# Nanobody substitutions on a helical face of a Parapedobacter HPt domain protein

The nanobody covered a helical surface of an HPt domain-containing protein from Parapedobacter. Prolines, leucines and other nonpolar side chains shared this surface with glutamates, threonines and amides that offered hydrogen bonds. All structures and binding effects here came from a structure prediction model, so they are presumably sensible estimates, but none was measured.

Target sequence, possibly one domain of the protein: MSNINFEQANMDYLVDLSGGNTQLIKEILQLFVKQTPPDMELLATYIQQEDWENVYRQAHHIKPTLAYVGANGMREELQVIESIAKNRQGLDSITEKFNALLPRLETLYGELNAYLRTID

Starting nanobody: EVQLVESGGGVVQPGGSLRLSCAASTLLFFLYNLYWYRQAAGIERELIASISYRGNTNYVDSVKGRFTISRDNSENTMYLQMNSLRAEDTGLYYCAAGYPIVESPGERKPVYWGQGTLVTVSS

Structure prediction before any mutation:
């Protein structure tokens, strides 16, 4: 019935993990939507402070949450940010890479909210 | 898509006050740096006030002490309180939003813009 054209999300993993349990899927998505923006805010703050150790740790913290919603492109960009901060190589590119995630996160949220409406 | 909508413009006499609002359609409002620009007839749009995602404010000299920028992240709304208005404050006022991390000095560009609200200060 309701098909969403996903650009950023892929719900296959969550559907498989949950055994199709709609309530569990809903709870995981609601937690993701609630927690990811503050997590990204903290990452932005560490980047602006040039606190590369905490940039590394924070990017590492966020990556698995993106995997749960199948946002593999965004996860790969966070992996790049994590590696740049860990190795201190390519630091000039971190701001551009981080800022590029924000419109993708806007798209991801729209997709997840639309999906949530289909399983009510 | 992020949408910004200004309101609160109007006609006011010199010395009067107006409060502008900018409502945003995004769950990520608190991540954006926010700006007020104004454009007088025949002049380039100029930045007049900014408030960072962390709440730090900046003003151009011509409005400092008279205008106050603020944000309410729970209502996804930015405000500009304009006091002691003067004829030279007449123009279109735009709200704008940009990414949280500021690039190196000399490069800053909002990525989302409102449609503008007209402020007219006249006797």
């Amino acid at each position: 019935m309701s098909n969403i054209n996903f650009e950023q999300a892929n719900m296959d993993y969550l559907v498989d993990l949950s055994g199709g349990n709609t309530q569990l899927i809903k709870e995981i998505l609601q937690l993701f939507v609630k927690q990811t923006p503050p997590d990204m805010e903290l990452l932005a703050t560490y980047i602006q402070q040039e606190d590369w150790e905490n940039v590394y740790r924070q990017a590492h913290h966020i990556k698995p949450t993106l995997a749960y919603v199948g946002a593999n492109g965004m996860r790969e960009e966070l992996q790049v940010i994590e590696s740049i901060a860990k190795n201190r190589q390519g630091l000039d590119s971190i701001t551009e890479k981080f800022n590029a995630l924000l419109p993708r996160l806007e798209t991801l949220y729209g997709e997840l909210n639309a999906y949530l409406r289909t399983i009510d | 898509e992020v949408q910004l909508v200004e309101s609160g413009g109007g006609v006011v006499q010199p010395g009067g006050s107006l409060r502008l609002s900018c409502a945003a359609s995004t769950l990520l409002f608190f991540l954006y740096n926010l700006y007020w620009y104004r454009q007088a007839a025949g002049i380039e749009r100029e930045l007049i006030a900014s408030i960072s995602y962390r709440g730090n404010t900046n003003y151009v000299d011509s409005v400092k002490g008279r205008f106050t920028i603020s944000r309410d992240n729970s209502e996804n709304t930015m405000y500009l309180q304009m006091n002691s208005l003067r004829a030279e404050d007449t123009g279109l006022y735009y709200c704008a939003a940009g990414y949280p991390i500021v690039e190196s000095p000399g490069e800053r560009k909002p990525v989302y813009w409102g449609q503008g609200t007209l402020v007219t200060v006249s006797s």

Numbering runs sequentially along each chain and follows no antibody scheme. Target residues are marked as such, and all others belong to the nanobody. Each candidate was made from the template, meaning the best design up to that point.

At the start, CDR1 lay across target P37, E41, E106 and Y109. CDR2 met target E41 and T45, while CDR3 covered target A44, I47 and the stretch from T95 to P103.

## P100→Y

P100→Y, in CDR3, ranked worse than the starting design. The proline had rested against target A44 and L102, and the tyrosine candidate could not be placed with confidence. A large aromatic ring may not have fitted there, and the loop also lost proline's backbone constraint.

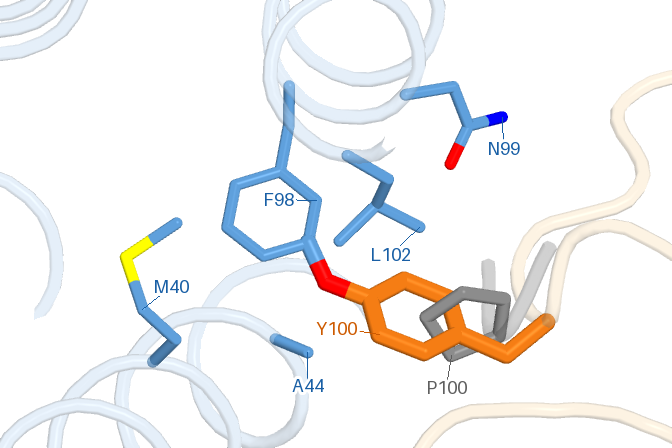
P100→Y near target A44 and L102, with the old side chain gray, the new one orange and target residues blue. Here and below, any dashes link polar atoms that lie close in one sampled model; the text goes by what most predictions agree on, which may be fewer bonds.

## T26→H + Y99→I + P100→H

Combining T26→H + Y99→I + P100→H gave a poorer predicted binder. In the template, T26 hydrogen-bonded to target E106, and Y99 lay against target N99, L102 and P103, next to P100. No reliable pose emerged, and with CDR1 and CDR3 both altered, no single substitution could be blamed.

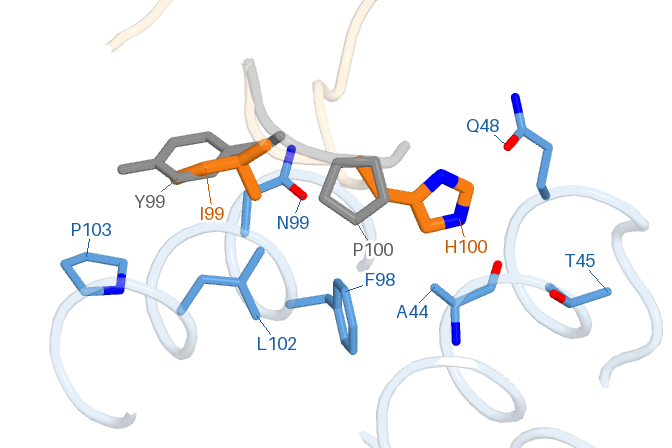
P100→H and Y99→I, overlaid on the template's pose, near target A44, L102 and P103.

## P100→A

P100→A was computed to be unfavorable, and its binding mode was uncertain. Alanine is too small to crowd target A44 and L102, so bulk could not explain every result at this position. More likely, proline's compact, rigid ring supplied a fit that neither alanine nor tyrosine reproduced.

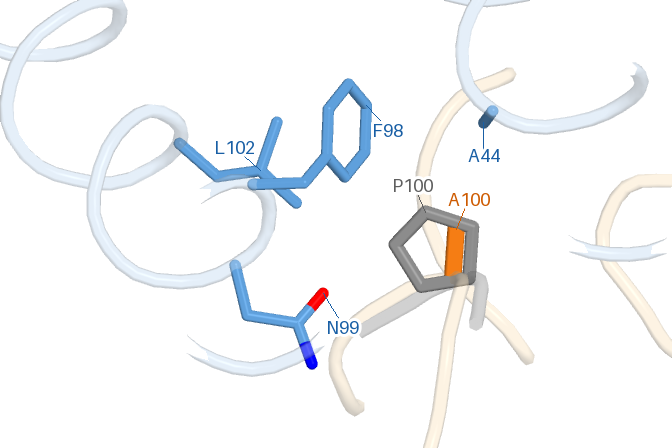
P100→A beside target A44, F98 and L102.

## Y32→H + Y99→M

The candidate with Y32→H + Y99→M ranked below the template and had no dependable pose. Y32 of CDR1 had hydrogen-bonded to target E106, which the shorter histidine might not reach. Methionine kept position 99 nonpolar but lacked the flat ring that had covered target L102 and P103. Either loss could have mattered.

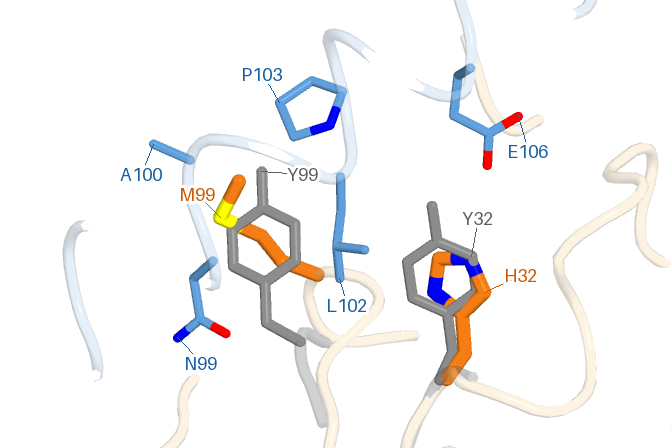
Y99→M and Y32→H, overlaid on the template's pose, near target L102, P103 and E106.

## F30→Y + Y32→E + E103→Q

Together, F30→Y + Y32→E + E103→Q ranked worse. F30 had contacted target P37, P38 and E41, and E103 had touched target T95. The new complex was too uncertain to interpret, although replacing the hydrogen-bond donor Y32 with a negative charge near target E106 was a plausible liability.

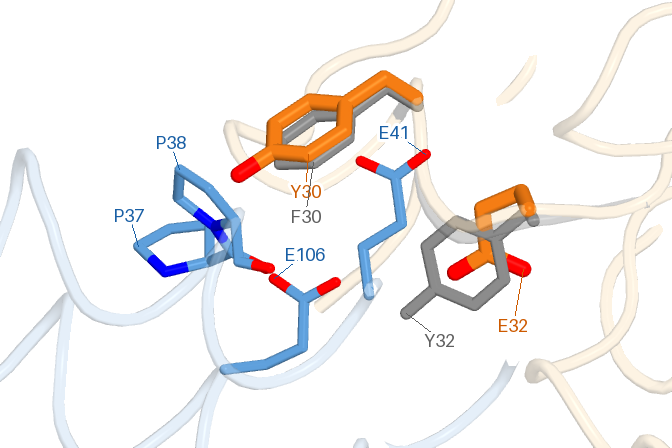
F30→Y and Y32→E, overlaid on the template's pose, near target P37, E41 and E106.

## Y53→F + R54→K + Y112→F

The conservative set Y53→F + R54→K + Y112→F was computed to be unfavorable. In CDR2, phenylalanine lacked the hydroxyl of Y53, which had hydrogen-bonded to target T45. R54 had only grazed target T45 and Q49, as Y112 had target P103. Without a trustworthy pose, the cause stayed unresolved.

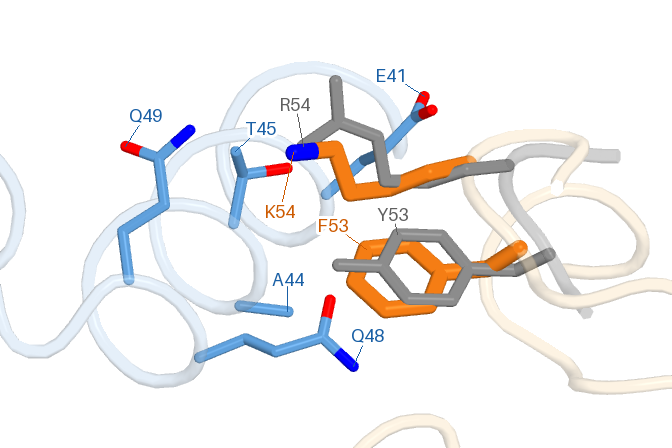
Y53→F and R54→K near target E41, T45 and Q49.

## Y53→N + E103→Y

With Y53→N + E103→Y, the nanobody was a poorer predicted binder and its placement was unclear. Asparagine can form hydrogen bonds but was perhaps too short to span target E41 and T45 as tyrosine had. Position 103 simultaneously traded its charge for a bulky ring near target T95.

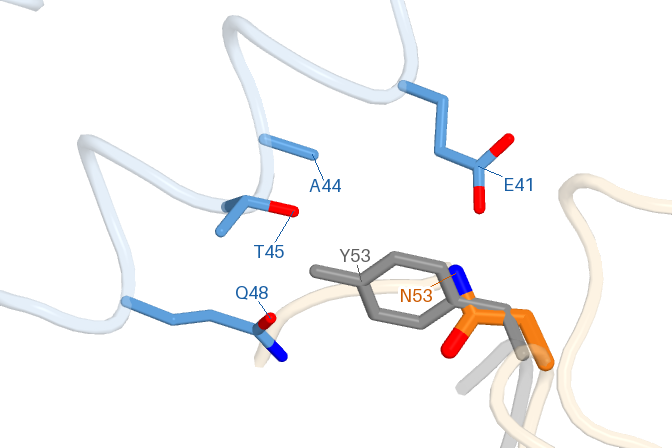
Y53→N facing target E41, A44 and T45.

## Y53→F + I101→V

Y53→F + I101→V ranked better and became the template. F53 gave up the hydrogen bonds to target T45 and lay against target E41, A44 and T45. V101 retained isoleucine's contacts with target A44, I47, T95 and F98, along with its backbone hydrogen bond to target N99.

Neighboring V102 gained a backbone hydrogen bond to target Q48. The smaller side chain at 101 may have let CDR3 settle more closely, but neither substitution was tested alone.

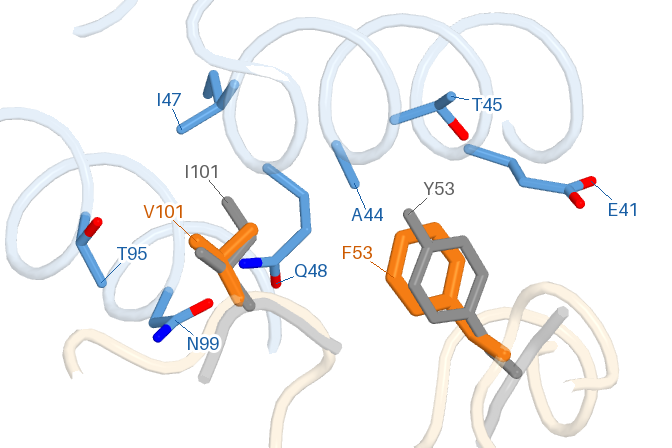
I101→V and Y53→F among target A44, T45, I47, Q48 and N99.

## Y99→G + V101→L + V102→T

Changing CDR3 by Y99→G + V101→L + V102→T produced a candidate that ranked worse than the new template, with no credible pose. Glycine removed the ring over target L102 and P103 and probably loosened the loop. Leucine's different branching, or threonine's hydroxyl, might also have disturbed the backbone hydrogen bonds to target N99 and Q48.

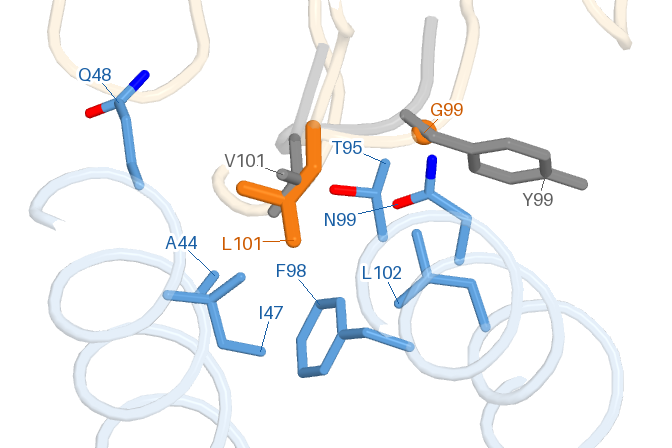
V101→L and Y99→G near target I47, F98, N99 and L102.

## L27→V + L28→Y + Y99→W

L27→V + L28→Y + Y99→W made a far poorer predicted binder. L27 had touched target Y109, while L28 had nestled among target P37, L105, E106 and Y109. Larger rings at 28 and 99 may have overfilled their sites, though the model offered no firm arrangement in which to check this.

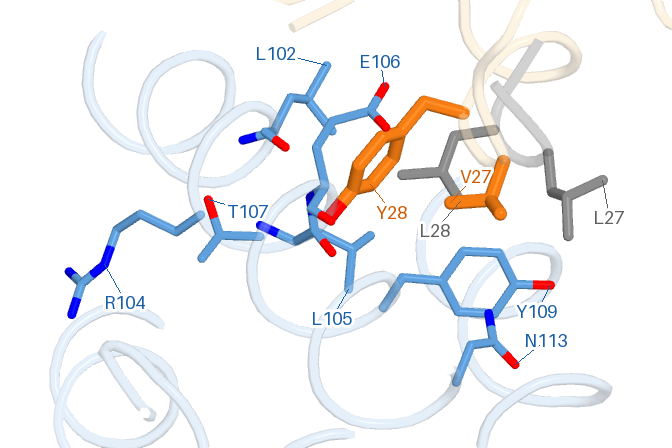
L28→Y and L27→V, overlaid on the template's pose, near target L105, E106 and Y109.

## L27→I + F30→M + F53→M

L27→I + F30→M + F53→M made a far better predicted binder, and all three were carried forward. I27 still met target Y109, and M30 still covered target P37, P38 and E41. M53 kept target E41 and A44 but lost target T45.

Nearby, T26 added packing against target E106, and L31 reached target P37 and L102. Replacing rigid rings with flexible methionines may have let CDR1 seat more snugly, but this candidate alone could not apportion the gain.

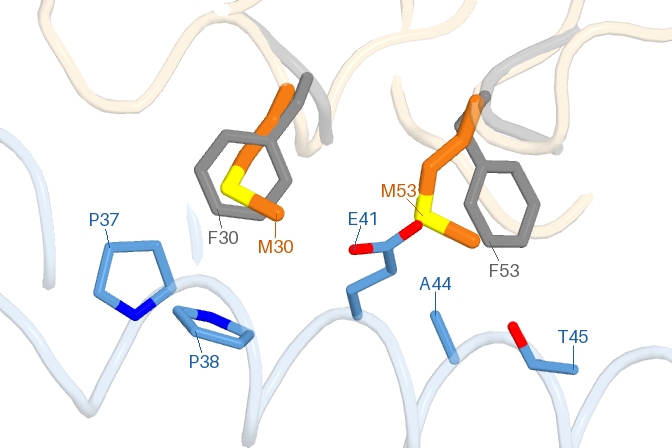
F30→M and F53→M along target P37, P38, E41 and A44.

## L28→R

L28→R ranked far worse than the template, and the model could not settle on a pose. Leucine had filled a largely nonpolar site lined by target P37, L105 and Y109. Burying a long, charged side chain there presumably cost more than any pairing with target E106 could repay.

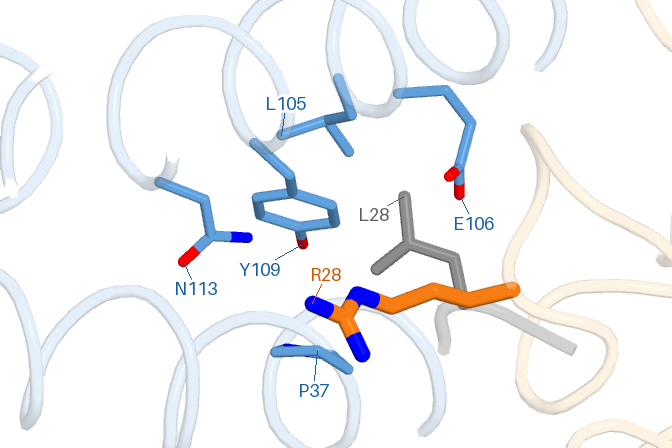
L28→R amid target P37, L105, E106 and Y109.

## M53→Y

M53→Y, a return to the starting residue, was computed to be favorable and entered the template. Tyrosine kept the contacts with target E41 and A44 and added hydrogen bonds to the target's T45 side chain and its A44 and T45 backbone. These apparently outweighed the loss of L31's contact with target L102. The earlier gain from Y53→F + I101→V therefore need not have come from removing the hydroxyl.

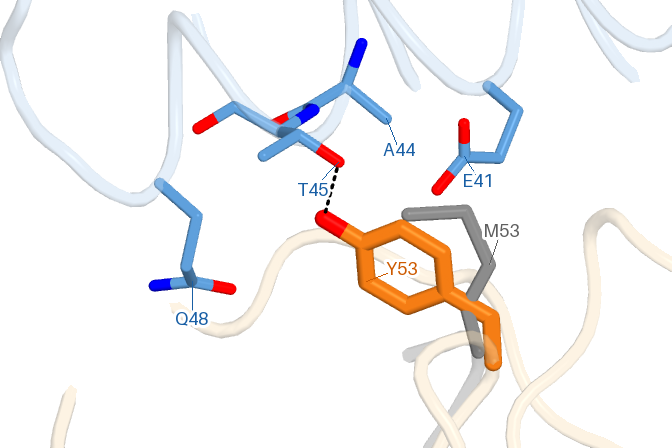
M53→Y beside target E41, A44 and T45.

## M30→F

M30→F, also a return to the starting residue, ranked far worse. Phenylalanine touched the same target P37, P38 and E41, but T26 lost its packing against target E106, and L31 lost target M40. This single substitution showed that methionine mattered in this template, possibly because its pliable chain fitted over the prolines without displacing the rest of CDR1.

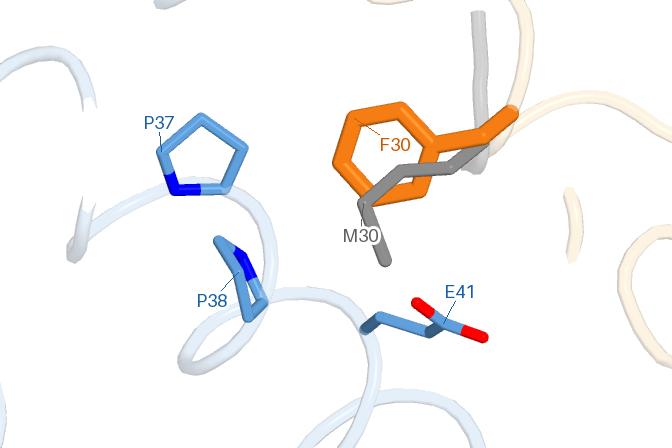
M30→F against target P37, P38 and E41.

## L28→V

L28→V was computed to be strongly unfavorable. Valine kept target L105 and E106 but no longer reached target P37 or Y109. Framework V2 and CDR1 T26 both lost packing against target E106, and new contacts from L31 and Y32 to target L102 did not compensate. Taken with the arginine result, this suggested that the site needed both leucine's reach and its nonpolar character.

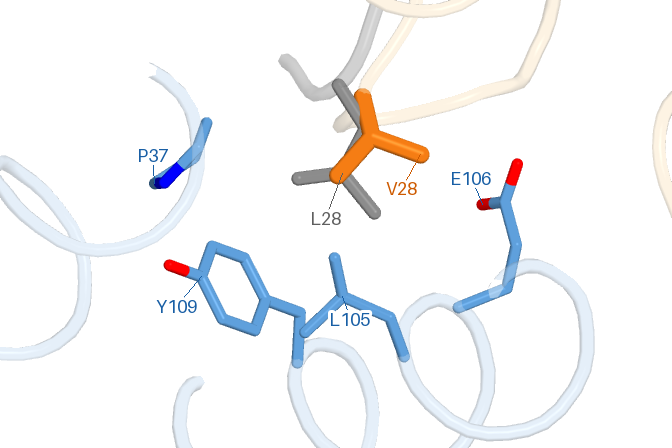
L28→V amid target P37, L105, E106 and Y109.

## I27→F + Y53→H + G106→S

The candidate carrying I27→F + Y53→H + G106→S ranked worse. F27 still touched target Y109, and the nanobody's position 106 made no lasting contact before or after. H53 hydrogen-bonded to target E41 but gave up tyrosine's packing and its bonds to target A44 and T45. That exchange was a plausible cause, although T26 also lost packing against target E106.

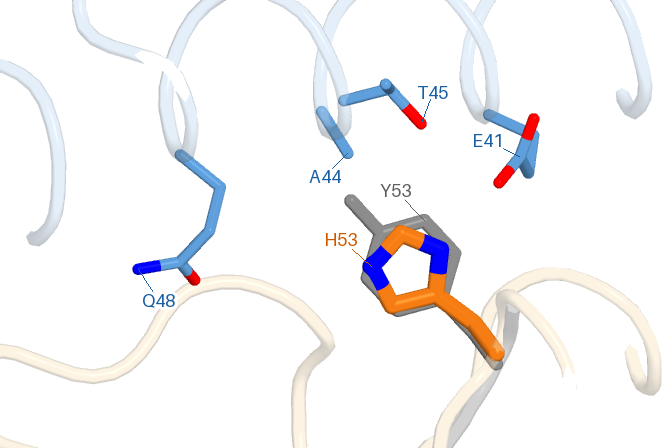
Y53→H near target E41, A44 and T45.

## L31→Y

L31→Y yielded a much poorer predicted binder, with no convincing placement on the target. Leucine had been tucked against target P37, M40 and E41, where a longer, rigid ring with a polar tip probably lacked room.

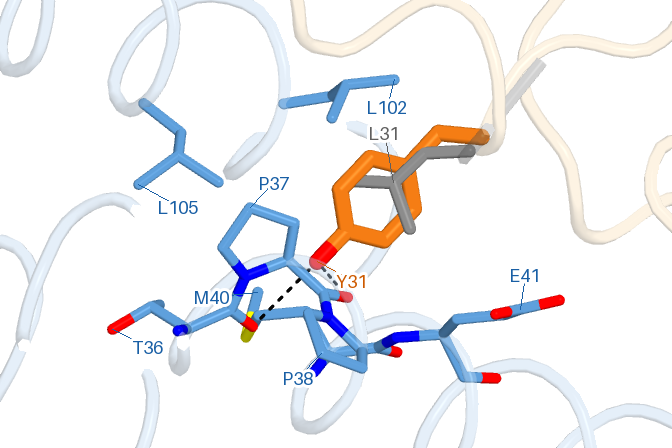
L31→Y near target P37, M40 and E41.

## The final design and what the predictions favored

The best design was the candidate from M53→Y. It differed from the start by L27→I + F30→M + I101→V, ranked far better, and had a confidently predicted interface.

Final nanobody: EVQLVESGGGVVQPGGSLRLSCAASTILFMLYNLYWYRQAAGIERELIASISYRGNTNYVDSVKGRFTISRDNSENTMYLQMNSLRAEDTGLYYCAAGYPVVESPGERKPVYWGQGTLVTVSS

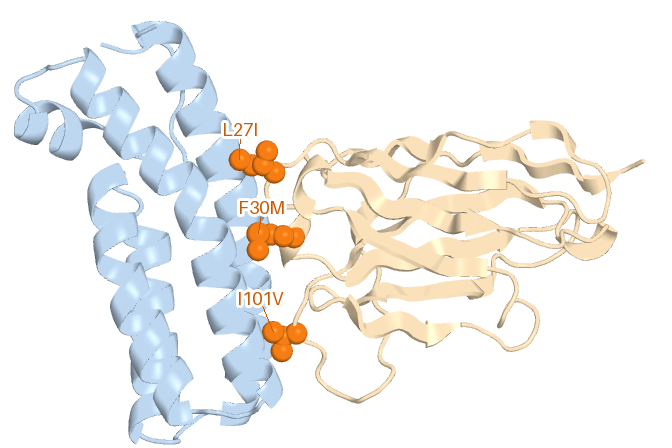
The final complex, with the target pale blue, the nanobody pale orange and side chains that differ from the start as orange spheres.

In CDR1, the predictions favored nonpolar, nonaromatic side chains around target P37: leucine at 28 reaching target Y109, methionine at 30 over the prolines, and leucine at 31 against target M40. Single substitutions supported all three. I27 also touched target Y109, while T26 and Y32 hydrogen-bonded to target E106, though these roles were never isolated.

In CDR2, they favored tyrosine over methionine at 53, combining packing with hydrogen bonds around target T45. In CDR3, they favored proline at 100. On less direct evidence, they also favored Y99 over target L102 and P103 and a compact V101, with the loop's backbone bonded to target N99 and Q48.

The substitutions to avoid, by these predictions, were a charged or shorter residue at 28, aromatic rings at 30 or 31, and replacement of P100.